# Fitting a minibinder to a bacterial DUF309 protein

The starting design is a 72-residue minibinder that rests two helices against its target, a DUF309 domain-containing protein from bacteria.

Target sequence: MQLAVPRYSQKSFPKYRYVPSVHPHPIIDPKGHSYKKEEAKPEYLPHEKWKQNDLYLYGVDLFNNGYWWEAHEAWESIWLTTQKNDMEGQYLQGLIQFSAALLKLFSGNRKGFESLLREATKRLQFCLKEMAPHKMRHLMGLDLEDWLKKIDTFCSCLEPGEGEATDALHFTSFPALILES

Starting design: QTEFEFLDDKDDPAEKYMILRGARRVLKAEKISPEKREKAVKRAKERAALFGITPEEFDKQLAKLEKFLREQ

Co-folded model of the target and the binder:
Amino acid sequence: MQLAVPRYSQKSFPKYRYVPSVHPHPIIDPKGHSYKKEEAKPEYLPHEKWKQNDLYLYGVDLFNNGYWWEAHEAWESIWLTTQKNDMEGQYLQGLIQFSAALLKLFSGNRKGFESLLREATKRLQFCLKEMAPHKMRHLMGLDLEDWLKKIDTFCSCLEPGEGEATDALHFTSFPALILES
Amino acid sequence: QTEFEFLDDKDDPAEKYMILRGARRVLKAEKISPEKREKAVKRAKERAALFGITPEEFDKQLAKLEKFLREQ
């Protein structure tokens, strides 16, 4: 959990951060925090209107507070409304895959982490290339080049074997998503 | 929940959920039309890939589940 990160949404957090094999599944298990909840079906909003995209902002809050399964679910519902192959679809896919990668790492699946990280980074690098001709500094409020550098730093600081199932790891240093005012 | 336990990929219950969710949508769509089934499979594979499940793995697990359900 990261200390002193800003909140961008007013929605309260779920009762627990889903960790596979540790907590009841949020949807399927009667004890799950979202038992039988239907998937969100938001309306499409273009990426320029990100400040009005409540589910995007809630996903950022979830991600920054270690709710990585829940962040991926929130962002996936937005991603389903996009064209997928353009800059905004690839951006959301990159965020989704990085959140899923962190969950794999925390759950002890180092190979799953590395695979999803590679896929996420590829999507986010595509976004940087798409931003450059337009001289964009931010995408949906995020300084993406800066965030990618923070991801690289986080990955270079990981010890061999970190995230294996035998040890709980403290991810207080994972790169938070800080959005522009 | 019993279907969740049926999939024997034991290391990631979140992957089992993603596969099961996609498979259920495919089976529901199949009852409507072959065209709906095809679209449901494509979408399920795209969504599963977000969580690191390859299209080949999804196809394998879907076929296992279909066989299991036929034998019920």
């Amino acid at each position: 959990m990261q200390l002193a990160v800003p909140r961008y949404s007013q929605k309260s957090f779920p009762k627990y951060r889903y960790v596979p094999s540790v907590h009841p599944h949020p949807i399927i298990d009667p004890k799950g925090h979202s038992y039988k909840k239907e998937e969100a079906k938001p309306e499409y909003l273009p990426h320029e209107k990100w400040k009005q995209n409540d589910l995007y902002l809630y996903g950022v809050d979830l991600f920054n507070n270690g709710y990585w399964w829940e962040a991926h679910e929130a962002w996936e519902s937005i991603w389903l409304t996009t064209q997928k192959n353009d800059m905004e679809g690839q951006y959301l896919q990159g965020l989704i895959q990085f959140s899923a990668a962190l969950l794999k790492l925390f759950s002890g699946n180092r190979k799953g982490f590395e695979s999803l990280l590679r896929e996420a980074t590829k999507r986010l690098q595509f976004c940087l290339k798409e931003m450059a001709p337009h001289k964009m500094r931010h995408l949906m409020g995020l300084d993406l080049e800066d965030w990618l550098k923070k991801i690289d730093t986080f990955c270079s600081c990981l010890e061999p074997g970190e995230g294996e199932a035998t040890d709980a790891l403290h991810f207080t240093s994972f790169p938070a998503l800080i959005l522009e005012s | 929940q019993t279907e969740f336990e049926f999939l024997d990929d034991k290391d990631d219950p979140a992957e089992k959920y993603m596969i099961l969710r996609g498979a259920r949508r495919v089976l529901k769509a199949e009852k409507i039309s072959p065209e709906k089934r095809e679209k449901a499979v494509k979408r399920a594979k795209e969504r599963a890939a977000l969580f690191g499940i390859t299209p080949e793995e999804f196809d394998k697990q879907l076929a296992k589940l279909e066989k299991f359900l036929r034998e019920q």

On the binder's first helix, R21 forms salt bridges with an acidic patch made of target E39, E73 and E76, and R25 also pairs with E39. Binder Y17 lies against target H25, I27, I28 and W69, while binder D12 and E15 pair with target K104.

From the second helix, R47 reaches the same acidic patch. Binder L50 nestles among target E76, W79, Q93 and I96, and binder F51 meets target W69, H72, A100, L103 and K104.

All structures here, and all verdicts on whether a swap helps, hurts or preserves binding, are computed rather than measured. Each round applies its swaps to the template, the best design so far. Swap positions always refer to the binder.

## Round 1: Positions 12 and 18

The swaps are D to W at position 12, in the loop before the first helix, and M to W at position 18, within that helix. The design ranks far lower than the template.

Previously, binder D12 paired with target K104 and binder M18 leaned on target W69. The variant cannot be placed reliably, so there are no new contacts to inspect. Lost charge and added bulk are both plausible causes.

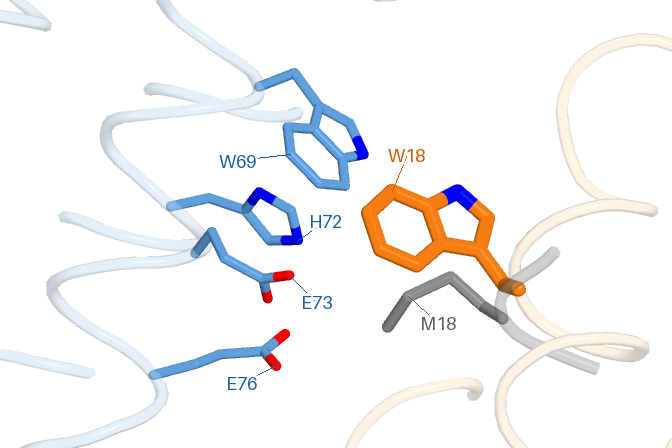
M to W at position 18 near target W69, H72, E73 and E76, with the old side chain gray, the new one orange and target residues blue. Each close-up shows one of several predicted models, with close polar atoms joined by dashes; some don't hold up in repeat predictions, and the text doesn't count them.

## Round 2: Positions 21 and 47

Changing R to Q at position 21 and R to H at position 47 is predicted to impair binding severely.

The arginines' salt bridges give way to hydrogen bonds, from binder Q21 to target E73 and from binder H47 to target H72. Binder R43 steps in to pair with target E39 and E76, but apparently cannot make up for the positive charge withdrawn from the acidic patch.

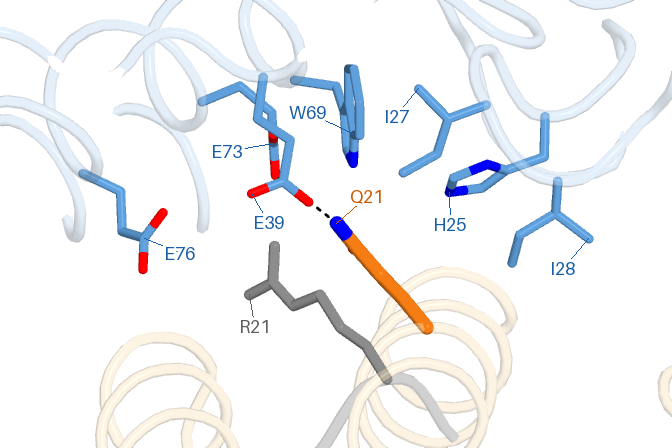
R to Q at position 21, with target residues including E39, E73 and E76.

## Round 3: Positions 1, 12 and 50

This round combines Q to L at position 1, D to E at position 12 and L to F at position 50. It comes out far behind in the prediction.

The binder's first residue loses a faint contact with target I28, and E12, though still acidic, no longer pairs with target K104. Binder F50 keeps leucine's packing partners, but nearby R47 loses its bridge to target E39. The larger ring may nudge the second helix, although its effect cannot be separated from the others.

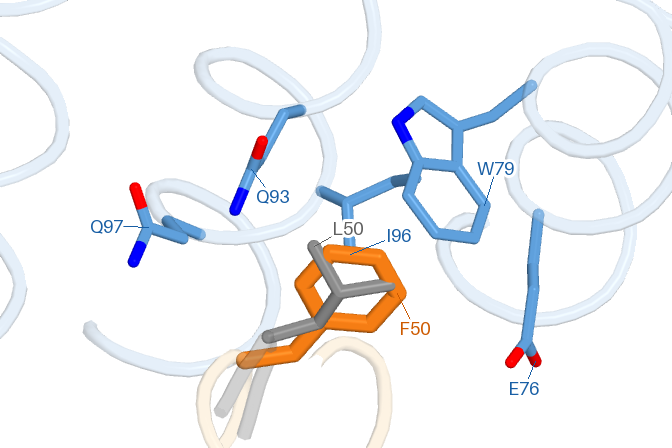
L to F at position 50 among target E76, W79, Q93, I96 and Q97.

## Round 4: Positions 25 and 51

With R to E at position 25 and F to M at position 51, the design ranks higher and becomes the template.

Position 25 gives up its salt bridge to target E39, and binder M51 keeps only target H72 and K104 as close partners. Meanwhile, the binder's backbone gains hydrogen bonds, from A49 to target Q97 and from L50 to target H72. Flexible methionine may let the helix settle where a rigid ring does not, though either swap could be responsible.

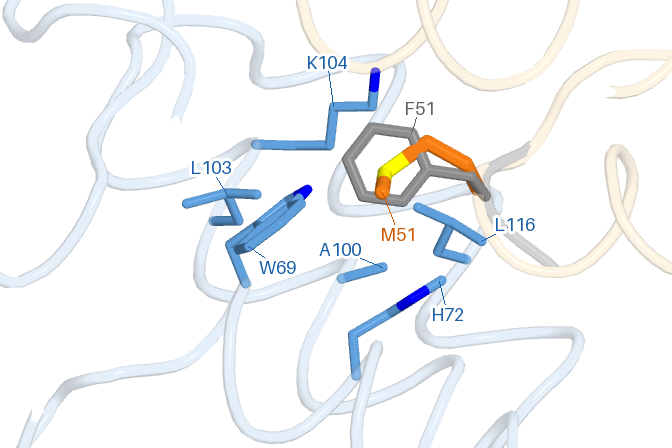
F to M at position 51, beside target W69, H72, A100, L103, K104 and L116.

## Round 5: Positions 17, 43 and 47

Next come Y to V at position 17 and, on the second helix, R to E at position 43 and R to K at position 47. Together they are expected to reduce affinity sharply.

The smaller V17 no longer reaches target I27. Binder E43 and K47 both rest on target L80, but lysine does not reproduce arginine's salt bridges, and binder R21 loses its bridge to target E76. Poorer packing and weaker charge pairing probably both contribute.

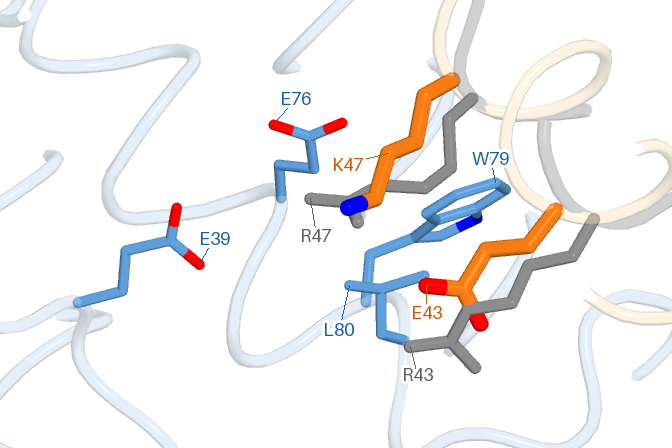
R to K at position 47 and R to E at position 43, with target E39, E76, W79 and L80.

## Round 6: Positions 11, 15 and 17

The swaps D to Y at position 11, E to D at position 15 and Y to F at position 17 leave the ranking about level, so the template stays.

Binder F17 covers target H25, I27 and I28 as tyrosine does, suggesting that the ring matters more than the hydroxyl. The shorter D15 still pairs with target K104, and loop position 11 loses only a glancing contact with target S21. The backbone hydrogen bond to target H72 disappears without an evident net cost.

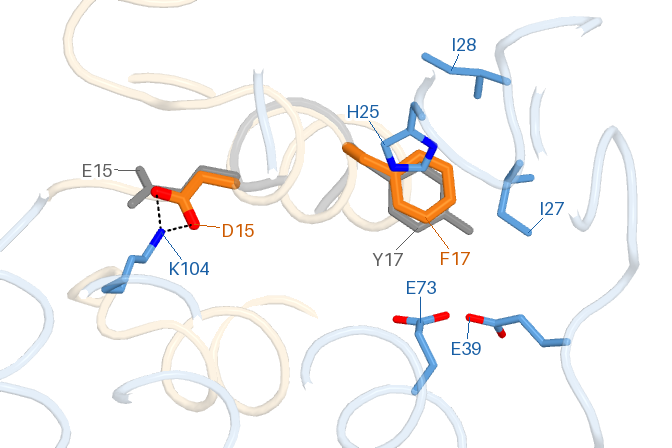
Y to F at position 17 and E to D at position 15, with target residues including H25, I27, I28 and K104.

## Round 7: Positions 13 and 43

Swapping P to E at position 13 and R to Q at position 43 makes little difference to predicted binding, and neither swap is kept.

At the start of the first helix, glutamate skims the target loop around P20 much as proline does. Position 43 loses its light touch on target L80. Both sites seem peripheral enough to accept these polar side chains.

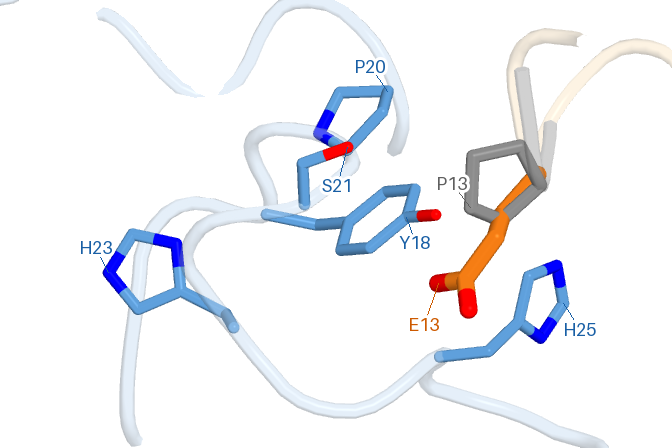
P to E at position 13, facing target Y18, P20, S21, H23 and H25.

## Round 8: Positions 18, 21 and 52

Here the swaps are M to K at position 18, R to Y at position 21 and G to F at position 52. The result ranks far lower.

Binder K18 gains salt bridges to target E73 and E76, and F52, in the loop after the second helix, settles against target S115, L116 and E119. Binder Y21, however, trades arginine's salt bridges for a hydrogen bond to target E39. That loss may outweigh the gains, and replacing a flexible glycine could also strain the loop.

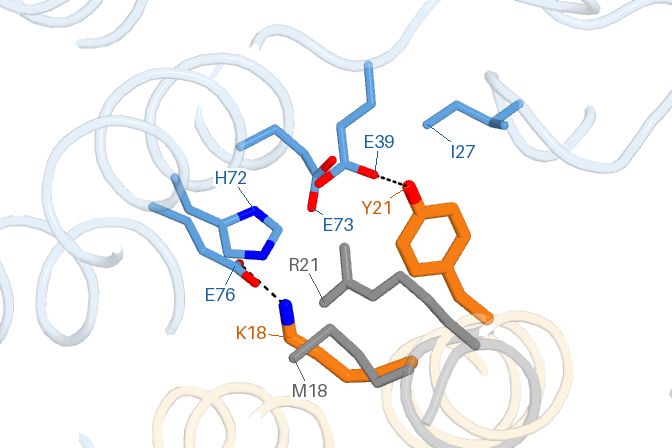
R to Y at position 21 and M to K at position 18, near target I27, E39, H72, E73 and E76.

## Round 9: Positions 4 and 47

Pairing F to L at position 4 with R to Y at position 47 puts the design far behind in the prediction.

In the template, loop residue F4 lies on target I28, and binder R47 bridges to target E39 and E76. The variant has no trustworthy bound arrangement, so contacts cannot explain the result. Losing the charge at position 47 is a reasonable suspect.

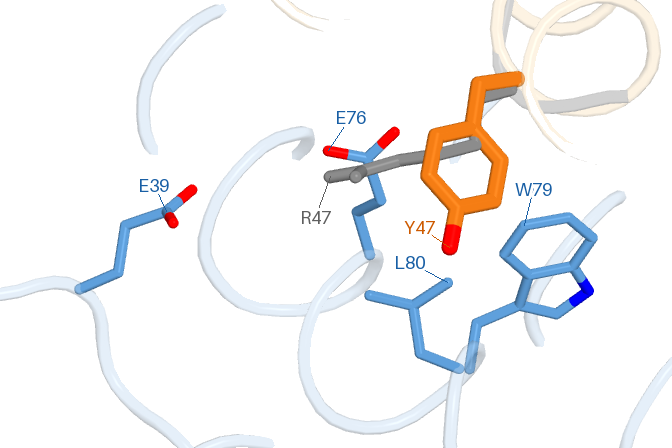
R to Y at position 47, with target E39, E76, W79 and L80.

## Round 10: Positions 3, 9 and 43

This round brings E to P at position 3, D to P at position 9 and R to L at position 43. The combination is expected to enhance affinity, and all three swaps join the template.

Positions 3 and 9, in the opening loop, make no lasting target contact before or after. Binder L43 only grazes target L80, as arginine did, while binder R47 gains packing against target W79. The contacts explain little here; the prolines may help by stiffening the loop.

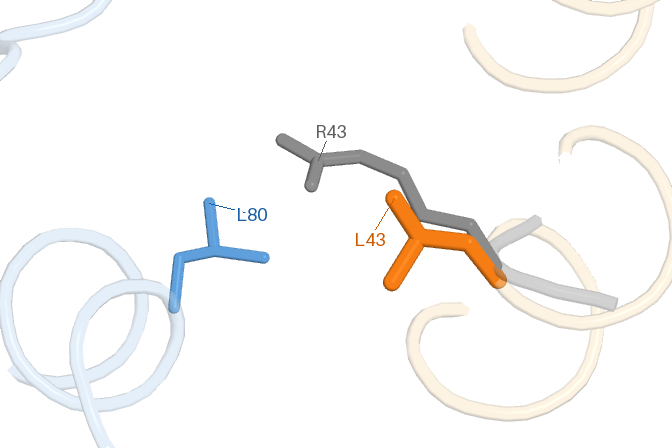
R to L at position 43, next to target L80.

## Round 11: Positions 11, 18 and 21

With D to F at position 11, M to Q at position 18 and R to K at position 21, the design roughly ties with the template, which is retained.

Binder K21 preserves the salt bridges to target E39, E73 and E76, suggesting that positive charge is the main requirement there. Binder Q18 turns a faint contact with target E76 into a hydrogen bond, and position 11 stays off the interface.

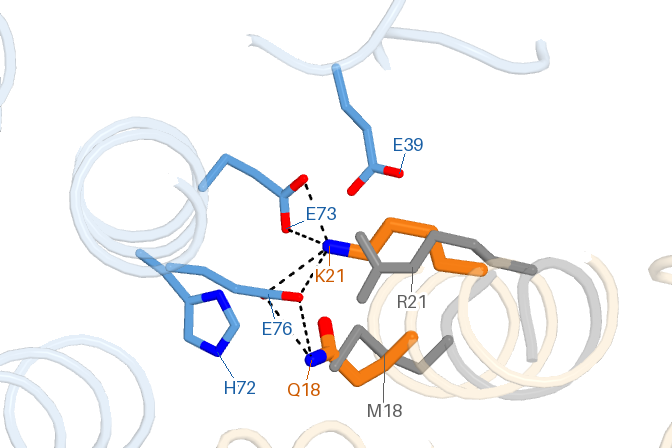
R to K at position 21 and M to Q at position 18, with target E39, H72, E73 and E76.

## Round 12: Positions 13, 46 and 50

The swaps are P to F at position 13, E to W at position 46 and L to T at position 50. They are predicted to impair binding greatly.

The aromatics turn light contacts into packing: F13 against target H25, and W46, on the second helix, against target W79 and K84. Binder T50 hydrogen-bonds to target H72 but loses leucine's contact with target E76 and Q93. Small, polar threonine may fill this site poorly, though the added rings could share the blame.

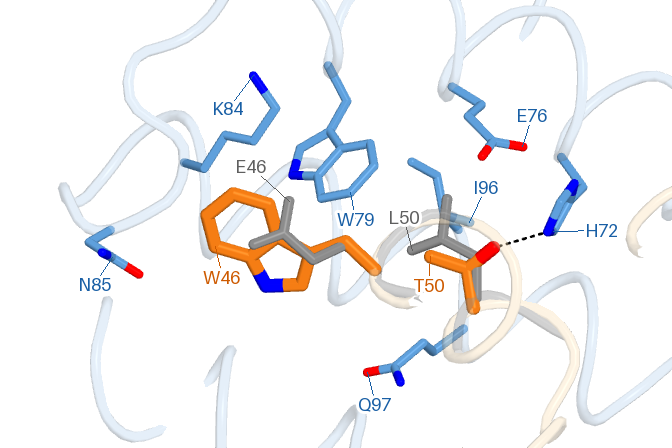
L to T at position 50 and E to W at position 46, with target residues including H72, W79, K84 and I96.

## Round 13: Positions 13 and 20

P to F at position 13 returns, now with L to N at position 20 on the same helix. This design ranks far below the template.

Binder F13 presses against target H25 and I28, while N20 loses leucine's slight contact with I28. Since glutamate is tolerated at position 13 in round 7, the ring's bulk is a likelier problem than the missing proline. Asparagine, a poor helix former, may also contribute.

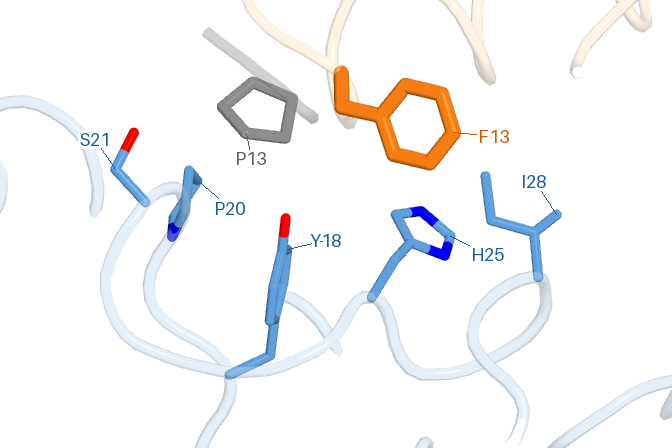
P to F at position 13, near target Y18, P20, S21, H25 and I28.

## Round 14: Positions 17, 18 and 46

Combining Y to F at position 17, M to L at position 18 and E to A at position 46 is expected to reduce affinity substantially.

Binder F17 keeps tyrosine's partners, L18 loses methionine's light contact with target H72 and E76, and A46 rests on target W79. The backbone hydrogen bond to target H72 is lost, but round 6 tolerates both that loss and F17. Suspicion therefore falls on positions 18 and 46, although the contacts offer no clear explanation.

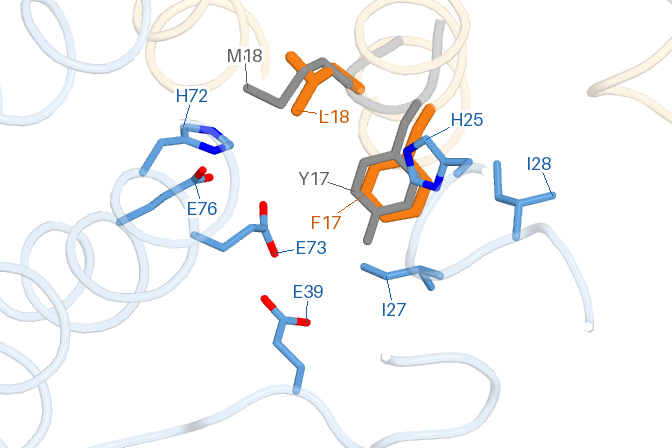
Y to F at position 17 and M to L at position 18, with target residues including H25, I27, I28, H72 and E76.

## Round 15: Positions 21 and 49

After R to L at position 21 and A to V at position 49, the design comes out far behind in the prediction.

Binder V49 keeps the hydrogen bond to target Q97, which runs through the backbone. Binder L21 leans on target I28 and has no charge to offer the acidic patch. The vanished salt bridges are the likeliest cause, consistent with the glutamine and tyrosine variants at this position.

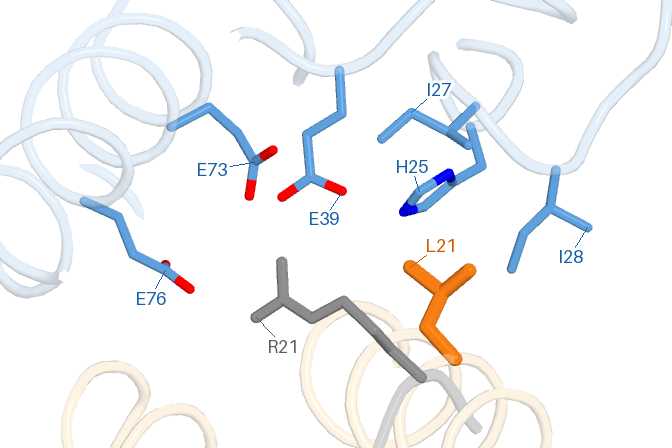
R to L at position 21, with target H25, I27, I28, E39, E73 and E76.

## What this target wants

The best design is the template from round 10, which ranks far higher than the start. It carries R to E at position 25, F to M at position 51, E to P at position 3, D to P at position 9 and R to L at position 43. Its interface is predicted with confidence.

Final design: QTPFEFLDPKDDPAEKYMILRGAREVLKAEKISPEKREKAVKLAKERAALMGITPEEFDKQLAKLEKFLREQ

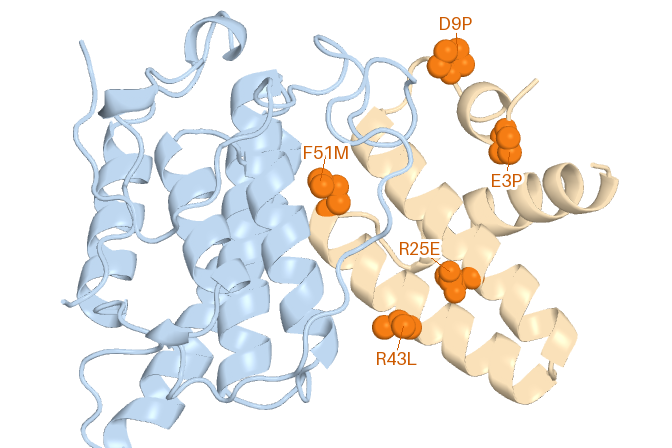
The final complex, with the target pale blue, the binder pale orange and side chains that differ from the start as orange spheres.

The predictions favor positive charge facing target E39, E73 and E76. Arginine or lysine serves at binder position 21, while position 47 appears to prefer arginine. Across from target K104, the favored designs keep aspartate at position 12 and an acidic residue at position 15.

Around these charges, the predictions favor an aromatic ring at position 17 against target H25, I27 and I28, supported by binder F4. They also favor leucine at position 50 beside target W79 and I96, and methionine at position 51, with the neighboring backbone bonded to target H72 and Q97.

Because every round combines swaps, these individual preferences remain inferences. The clearest things to avoid are an uncharged residue at position 21 and replacing arginine at position 47, followed by phenylalanine at position 13 and phenylalanine or threonine at position 50. In these predictions, extra packing at the rim does not rescue a design that disturbs the central contacts.